Client: The target is a DUF1499 domain-containing protein from Actinomycetes, possibly just one domain of it. The site is a face of strands edged by loops, where valines and alanines lie among threonines and acidic residues. How does a nanobody cover the greasy parts without burying polar groups that have no partner?

The target sequence is: MGSSATTTIDLAVTPDRAVAAVQRVVADNRFTPGEPSPDGHVVAFRTRKTMLSWELDAVATVTEAGAGSRVELTVDTAPGRPKALLDGKKNRKSVEKLAAQVEAAATA

The starting nanobody is: QVQLVESGGGLVQPGGSLRLSCAASGFFFSLLGFYWVRQAPGKGPEWLSHMSFDGSTIKYTDSVKGRFTISRDNAKNTLYLQMNSLKPDDTAVYYCVANYPGSSTNLYWGQGTQVTVSS

Predicted starting complex, target first:
């Protein structure tokens, strides 16, 4: 329990275009994509290790929201490492940064 | 390629126990939520248990509550179902089902393992 972080954003684009925005963020950051979901609206990926943080496992789930879409992003520290005391705060910051990148990609 | 593979099924006498395993590959396992589902011959699927990815939600259907326990080992990418006090009515194919958070409709299914409870 405890280290994951989740944020939700609403986008004024269709679900398919929101998926494309997530995929663009994954590609632009050279993250490792997971396998496609059955309907294509769940995008899983692993972020890159940095000098300041371990890899994160991440998933973006895209649903319809009115005339647009909703993206729920969840991250957690990749397995095989002890969870650090401040992972929750670091992972909160990371998920918010990813959300901003997705929003920017969707509005470009 | 993603895959869920159940194992641990077999023939057991009434009152006995079995532990089922579901080995996952190709997923980001620690972000998966899970269900155990069974299907007896000639019947529709029965959703037995659910565990959210972070373990904050664990639920059981009434027919198995107190007898079955869902658990996971994220280091081994494996989900478990401990089944105690087995009854002939528990005879079914048991499936591991997974999803990522935020979607109840993007489900990944295993191929199933047979459990037979009989004298």
């Amino acid at each position: 329990m405890g280290s994951s972080a989740t944020t939700t954003i609403d986008l004024a684009v269709t679900p398919d275009r929101a998926v494309a925005a997530v995929q663009r963020v994954v590609a632009d950051n050279r993250f490792t994509p997971g396998e496609p979901s059955p309907d294509g609206h769940v995008v899983a990926f692993r972020t890159r290790k940095t000098m300041l943080s371990w890899e994160l496992d991440a998933v973006a789930t895209v649903t319809e929201a009115g005339a647009g879409s909703r993206v729920e992003l969840t991250v957690d520290t990749a397995p095989g490492r002890p969870k650090a005391l401040l992972d929750g705060k670091k992972n909160r910051k990371s998920v918010e940064k990813l959300a901003a990148q997705v929003e920017a990609a969707a509005t470009a | 390629q993603v895959q869920l593979v159940e194992s641990g099924g077999g023939l057991v006498q009434p009152g006995g126990s079995l532990r089922l395993s579901c080995a996952a590959s190709g997923f980001f396992f620690s972000l998966l939520g899970f269900y155990w589902v069974r299907q007896a011959p000639g019947k529709g699927p029965e959703w037995l248990s659910h565990m959210s990815f972070d373990g904050s939600t664990i639920k059981y259907t009434d027919s198995v509550k107190g007898r079955f326990t869902i658990s996971r080992d994220n280091a081994k990418n494996t989900l478990y179902l401990q089944m105690n006090s087995l009854k002939p009515d528990d005879t079914a194919v048991y499936y591991c089902v997974a999803n990522y958070p935020g979607s109840s409709t993007n489900l990944y299914w295993g191929q199933g393992t047979q459990v037979t409870v009989s004298s």

Consultant: All structures and binding outcomes here come from computer prediction, not measurement. Numbering runs sequentially along each chain, with no antibody scheme.

At the start, the binder's CDR1 lays F28 and L31 across the strands, and F53 in CDR2 touches the target's S4 and T74. In CDR3, Y100 covers the target's V42, A44 and V59, while N106 and Y108 reach the loop around its P38. Each mutant is compared with the parent sequence, meaning the best design so far.

Client: Take L31H. The binder's leucine rests against the target's D57, A58 and V59. What does histidine do?

Consultant: It is predicted to weaken binding greatly. No reliable pose emerges, so there are no new contacts to read. A rigid, polar ring probably suits this partly hydrophobic spot poorly.

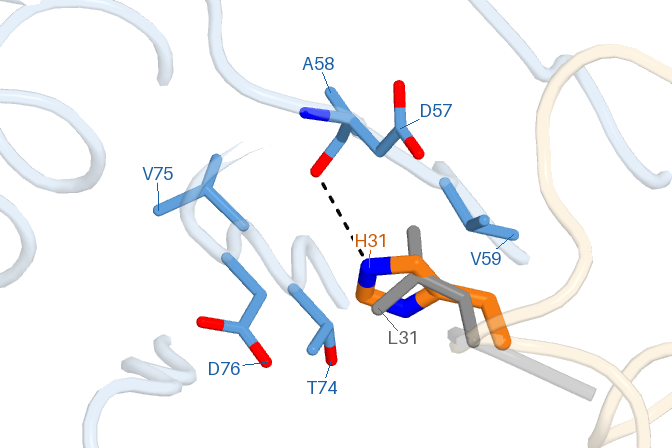
L31H beside the target's D57, A58 and V59, with the old side chain gray, the new one orange and target residues blue. These views use one predicted model apiece and draw its polar contacts as dashes; the text counts only contacts that most of the models share.

Client: What about P101V in CDR3? The proline contacts the target's V59 and T74, and its backbone hydrogen-bonds to T61.

Consultant: This mutant ranks higher and becomes the parent sequence. Valine keeps the bond to T61 and the contact with T74, but leaves V59. The contacts don't explain the gain, though removing proline's ring may let the loop settle more comfortably.

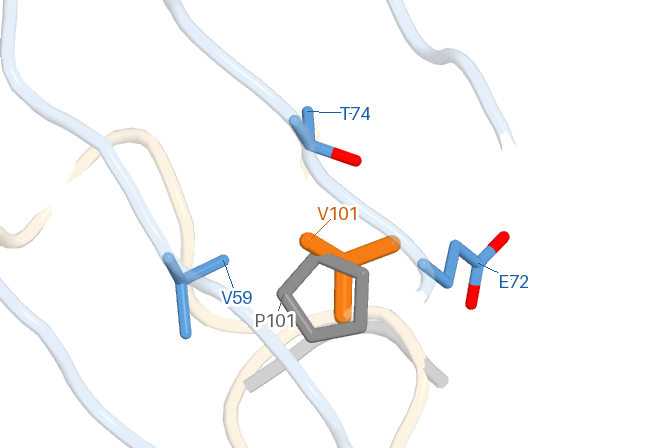
P101V with the target's V59, E72 and T74.

Client: And L31M/L107K? The binder's L31 still sits on the target's D57, A58 and V59, while L107 in CDR3 has no lasting contact.

Consultant: Predicted binding is improved, and both changes carry forward. Methionine keeps leucine's partners and extends to the target's T74 and V75, while K107 makes no persistent contact. Elsewhere, the binder's F28 picks up P33, its S30 hydrogen-bonds to D57, and its V101 reaches V59. Methionine's wider coverage is a plausible cause, but the two changes arrive together, so neither can take the credit.

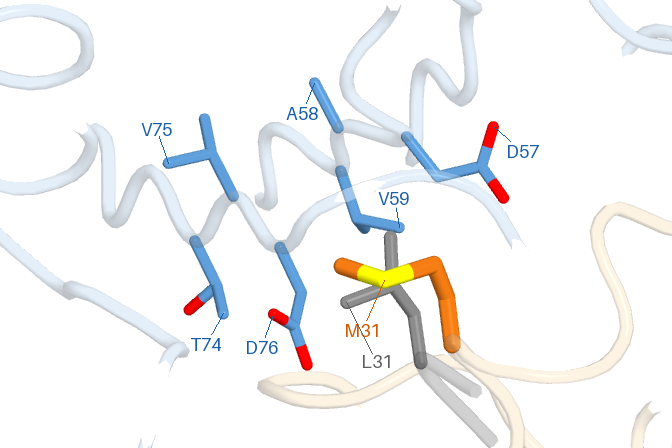
L31M with the target's D57, A58, V59, T74 and V75.

Client: That methionine now spans the target's D57, A58, V59, T74 and V75. How does M31V fare?

Consultant: It is computed to be favorable, giving a new parent sequence. The smaller valine reaches all the same residues. The backbones of the binder's F29 and S30 now hydrogen-bond to the target's D57, and its F28 adds T32. The earlier side-chain bond from S30 to D57 goes, as does V101's contact with V59. A compact side chain likely lets CDR1 lie closer to the strand.

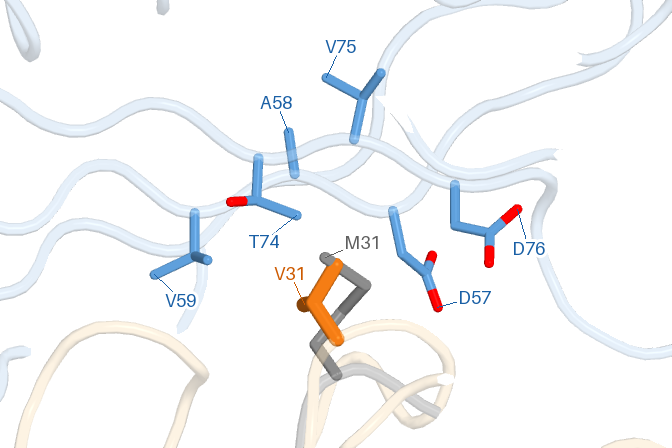
M31V with the target's D57, A58, V59, T74 and V75.

Client: Consider V31F/V101K. The binder's V31 occupies that patch, and its V101 leans on the target's T74.

Consultant: The pair ranks far lower. Phenylalanine adds the target's D76 to valine's contacts, and lysine forms a salt bridge with E72 while touching T74 and bonding to T61 through its backbone. However, CDR1 loses its backbone bonds to D57, and F28 loses T32. The bulky ring may prop the loop away, although lysine's share of the cost can't be separated. Even a new salt bridge doesn't guarantee a better design.

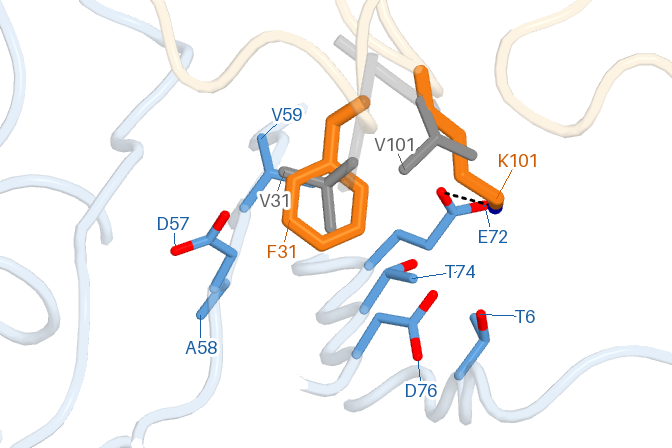
V31F/V101K with the target's D57, V59, E72, T74 and D76.

Client: What happens with N106L? This CDR3 asparagine touches the target's P38 and hydrogen-bonds to both the backbone and side chain of D39.

Consultant: Predicted binding is reduced. Leucine lies against the target's S37, P38 and V42 but cannot make those bonds, and the binder's Y108 comes off P38. The extra nonpolar contact apparently doesn't repay the loss of a polar partner for D39.

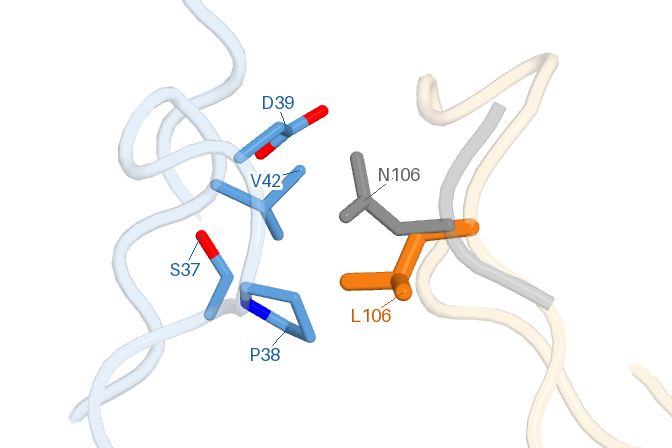
N106L with the target's S37, P38, D39 and V42.

Client: How about G55L, at a CDR2 glycine with no regular target contact?

Consultant: That is computed to be unfavorable. Leucine finds no stable partner either, so the contacts offer no explanation. The cost may lie in the shape of the binder's own loop.

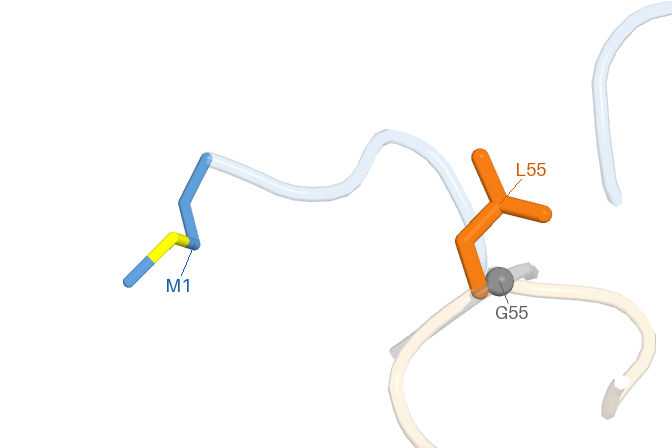
G55L with the target's M1.

Client: And G55F, at the same noncontacting glycine?

Consultant: This one ranks far lower, again without any consistent target contact. The larger side chain costs more, which suggests crowding in or around CDR2.

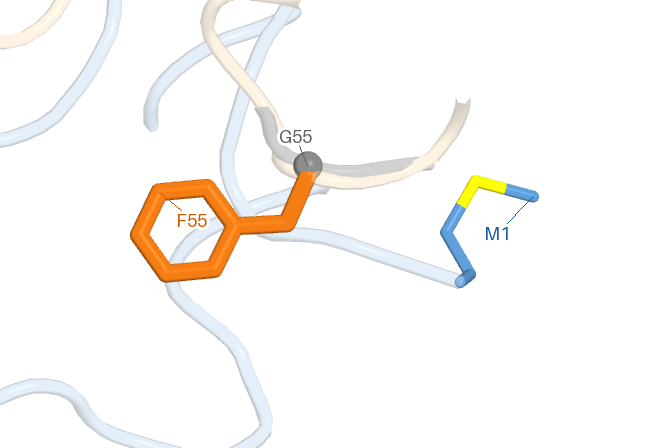
G55F with the target's M1.

Client: What of F28I/G55L? The binder's G55 is off the interface, whereas its F28 spreads over the target's T32, P33, G34, A44, F45, R46 and D57.

Consultant: Together they are predicted to weaken binding sharply. Isoleucine retains G34, A44, F45 and D57 but gives up T32, P33 and R46, and L55 still has no partner. CDR1 loses its backbone bonds to the target's D57 and the bond from S30 to T77, though S30's side chain regains D57. Since G55L alone costs less, F28I probably adds harm, perhaps because isoleucine can't match the ring's broad, flat surface.

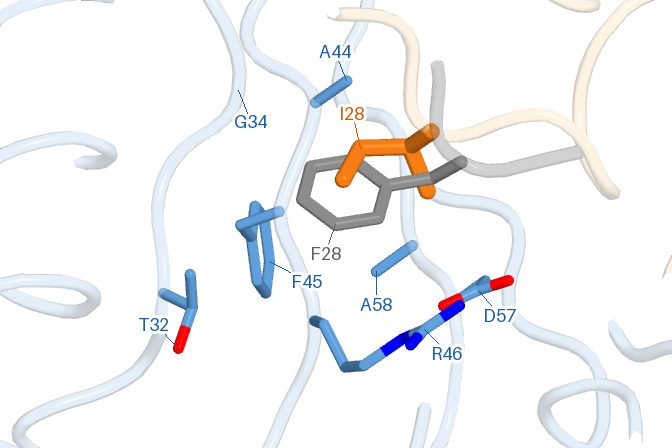
F28I with the target's T32, G34, A44, F45, R46 and D57.

Client: Now S30A. The binder's serine touches the target's D57 and bonds to it through the main chain, while its hydroxyl bonds to the backbone of T77.

Consultant: The mutant ranks lower. Alanine preserves both interactions with D57 and adds contact with the target's P79, but has no hydroxyl for T77. That bond seems to help secure CDR1.

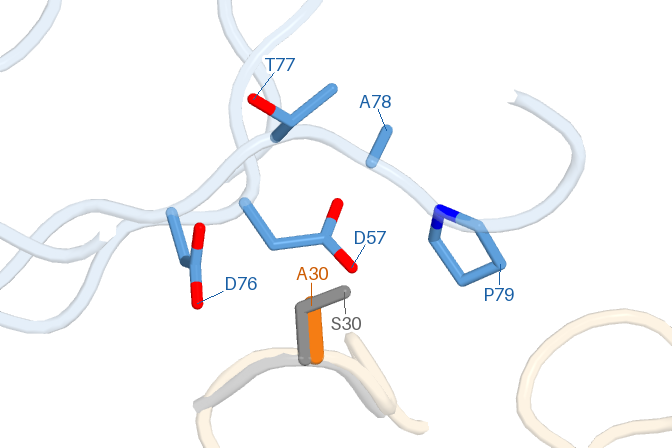
S30A with the target's D57, T77 and P79.

Client: What does G102H/T105S do in CDR3? The glycine only grazes the target's T61 and E72, and the threonine hydrogen-bonds to its D39.

Consultant: The combination reduces predicted binding. Histidine settles against T61 and E72 and hydrogen-bonds to the target's T74, while serine hardly reaches D39. The binder's S103 gains V42, but its Y108 loses P38. A looser hold on the target's P38 and D39 may outweigh the additions, though neither change is isolated.

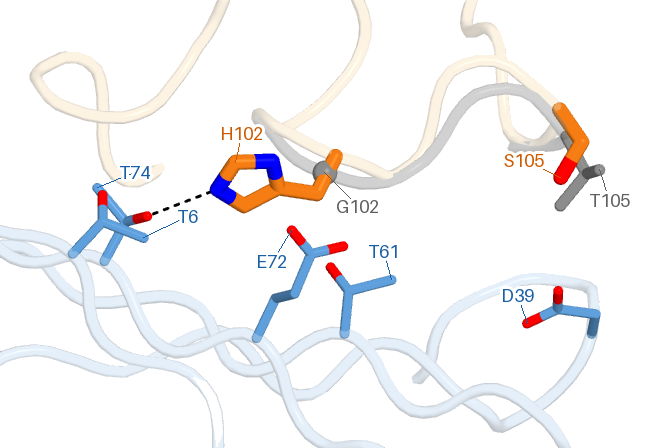
G102H/T105S with the target's D39, T61, E72 and T74.

Client: And V31Y, replacing the valine that sits on the target's D57, A58, V59, T74 and V75?

Consultant: It is computed to be strongly unfavorable, and no trustworthy pose results. Histidine, phenylalanine and tyrosine at this position all appear in mutants that rank far lower, so the space probably doesn't accommodate a ring.

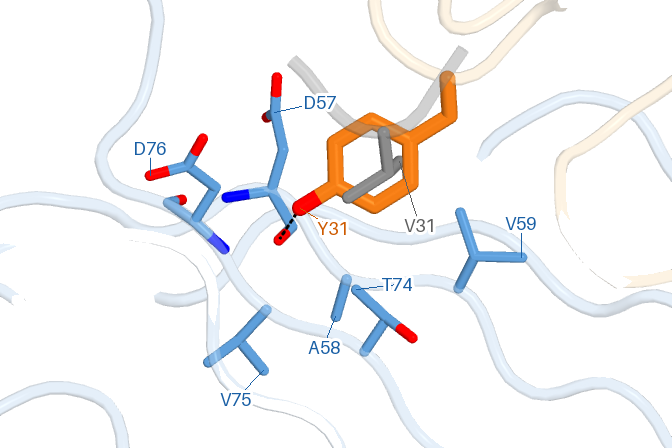
V31Y with the target's D57, A58, V59, T74 and V75.

Client: How does S30N/Y100N compare? The binder's serine links the target's D57 and T77, and its tyrosine covers V42, A44 and V59.

Consultant: Predicted binding is greatly reduced, with no dependable placement of the nanobody. Asparagine might be too large for the serine's niche, or too small and polar to replace tyrosine over a hydrophobic patch. Either or both could be responsible.

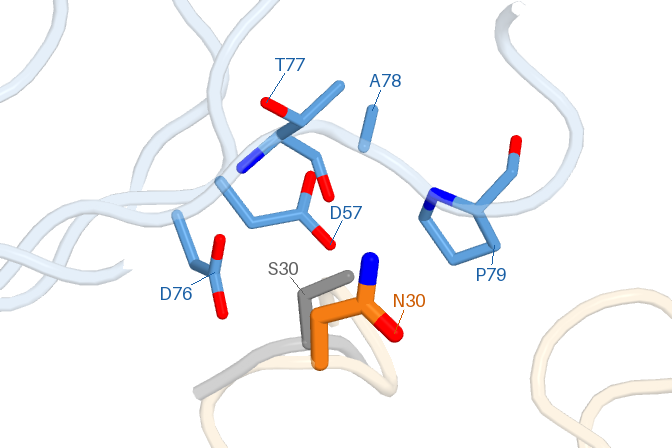
S30N overlaid on the parent's pose, with the target's D57, T77 and P79.

Client: What about S30F/V101S? That involves the same serine, between the target's D57 and T77, and the valine on its T74.

Consultant: This mutant ranks much lower, and its pose is too uncertain to interpret. Phenylalanine removes the hydroxyl and may crowd CDR1, while serine offers T74 less nonpolar surface. The blame can't be divided between them.

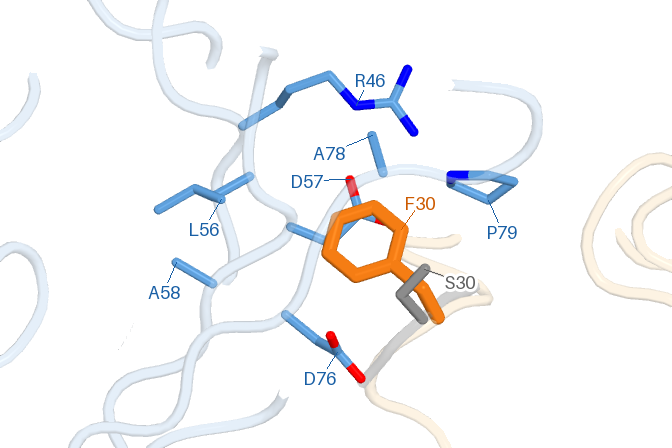
S30F overlaid on the parent's pose, with the target's R46, D57, D76 and P79.

Client: What does G55A do at the CDR2 glycine that lacks a target partner?

Consultant: Predicted binding is essentially unchanged, and the parent sequence keeps glycine. Alanine makes no lasting contact. With a methyl group tolerated, size looks like a better explanation for the leucine and phenylalanine results than a strict need for glycine.

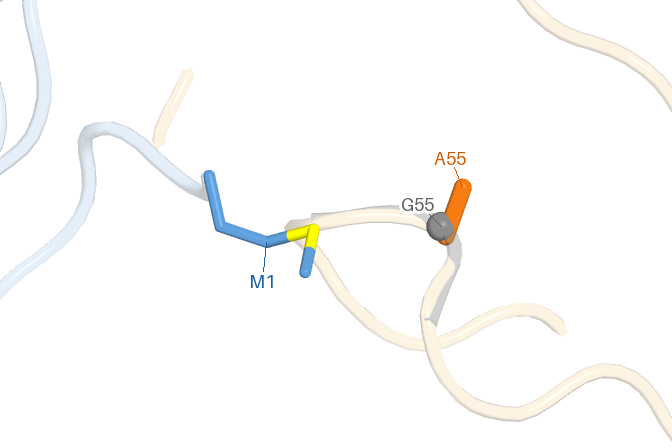
G55A with the target's M1.

Client: And F53M/N106S? The binder's F53 touches the target's S4 and T74, while its N106 contacts P38 and bonds to D39.

Consultant: These changes are predicted to weaken binding. Methionine keeps T74 and trades S4 for the target's D76, and serine only brushes P38 and D39. The binder's S30 gains a side-chain bond to D57. Losing the D39 bonds would fit the N106L result, but F53M may contribute too.

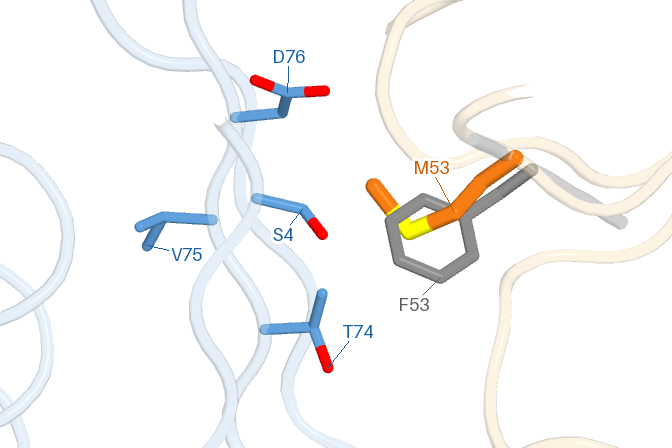
F53M with the target's S4, T74 and D76.

Client: Which design comes out best overall?

Consultant: The one carrying L31V/P101V/L107K. It ranks far higher than the start, and its interface is predicted with confidence.

Its sequence is: QVQLVESGGGLVQPGGSLRLSCAASGFFFSVLGFYWVRQAPGKGPEWLSHMSFDGSTIKYTDSVKGRFTISRDNAKNTLYLQMNSLKPDDTAVYYCVANYVGSSTNKYWGQGTQVTVSS

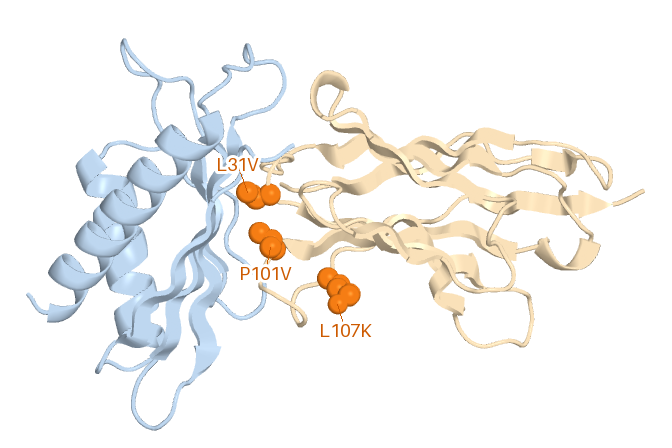
The final complex, with the target pale blue, the binder pale orange and side chains that differ from the start as orange spheres.

Client: So what does this target want from a binder?

Consultant: The predictions favor a close-fitting CDR1. That means a broad aromatic residue at binder position 28, a small hydroxyl at 30 for the target's T77 backbone, and a compact aliphatic residue at 31, where valine does best and accompanies backbone bonds from the loop to the target's D57.

In CDR3, they favor valine over proline at 101, and asparagine at 106 to hydrogen-bond with the target's D39. The binder's Y100 over the hydrophobic patch, T105 at the target's D39 and F53 at its T74 also look worth keeping, though each is changed only in a pair. K107 has no demonstrated role of its own.

The predictions argue against rings at binder position 31, bulk at 55 even without target contact, and trading the hydrogen bonds at 30 or 106 for nonpolar contact.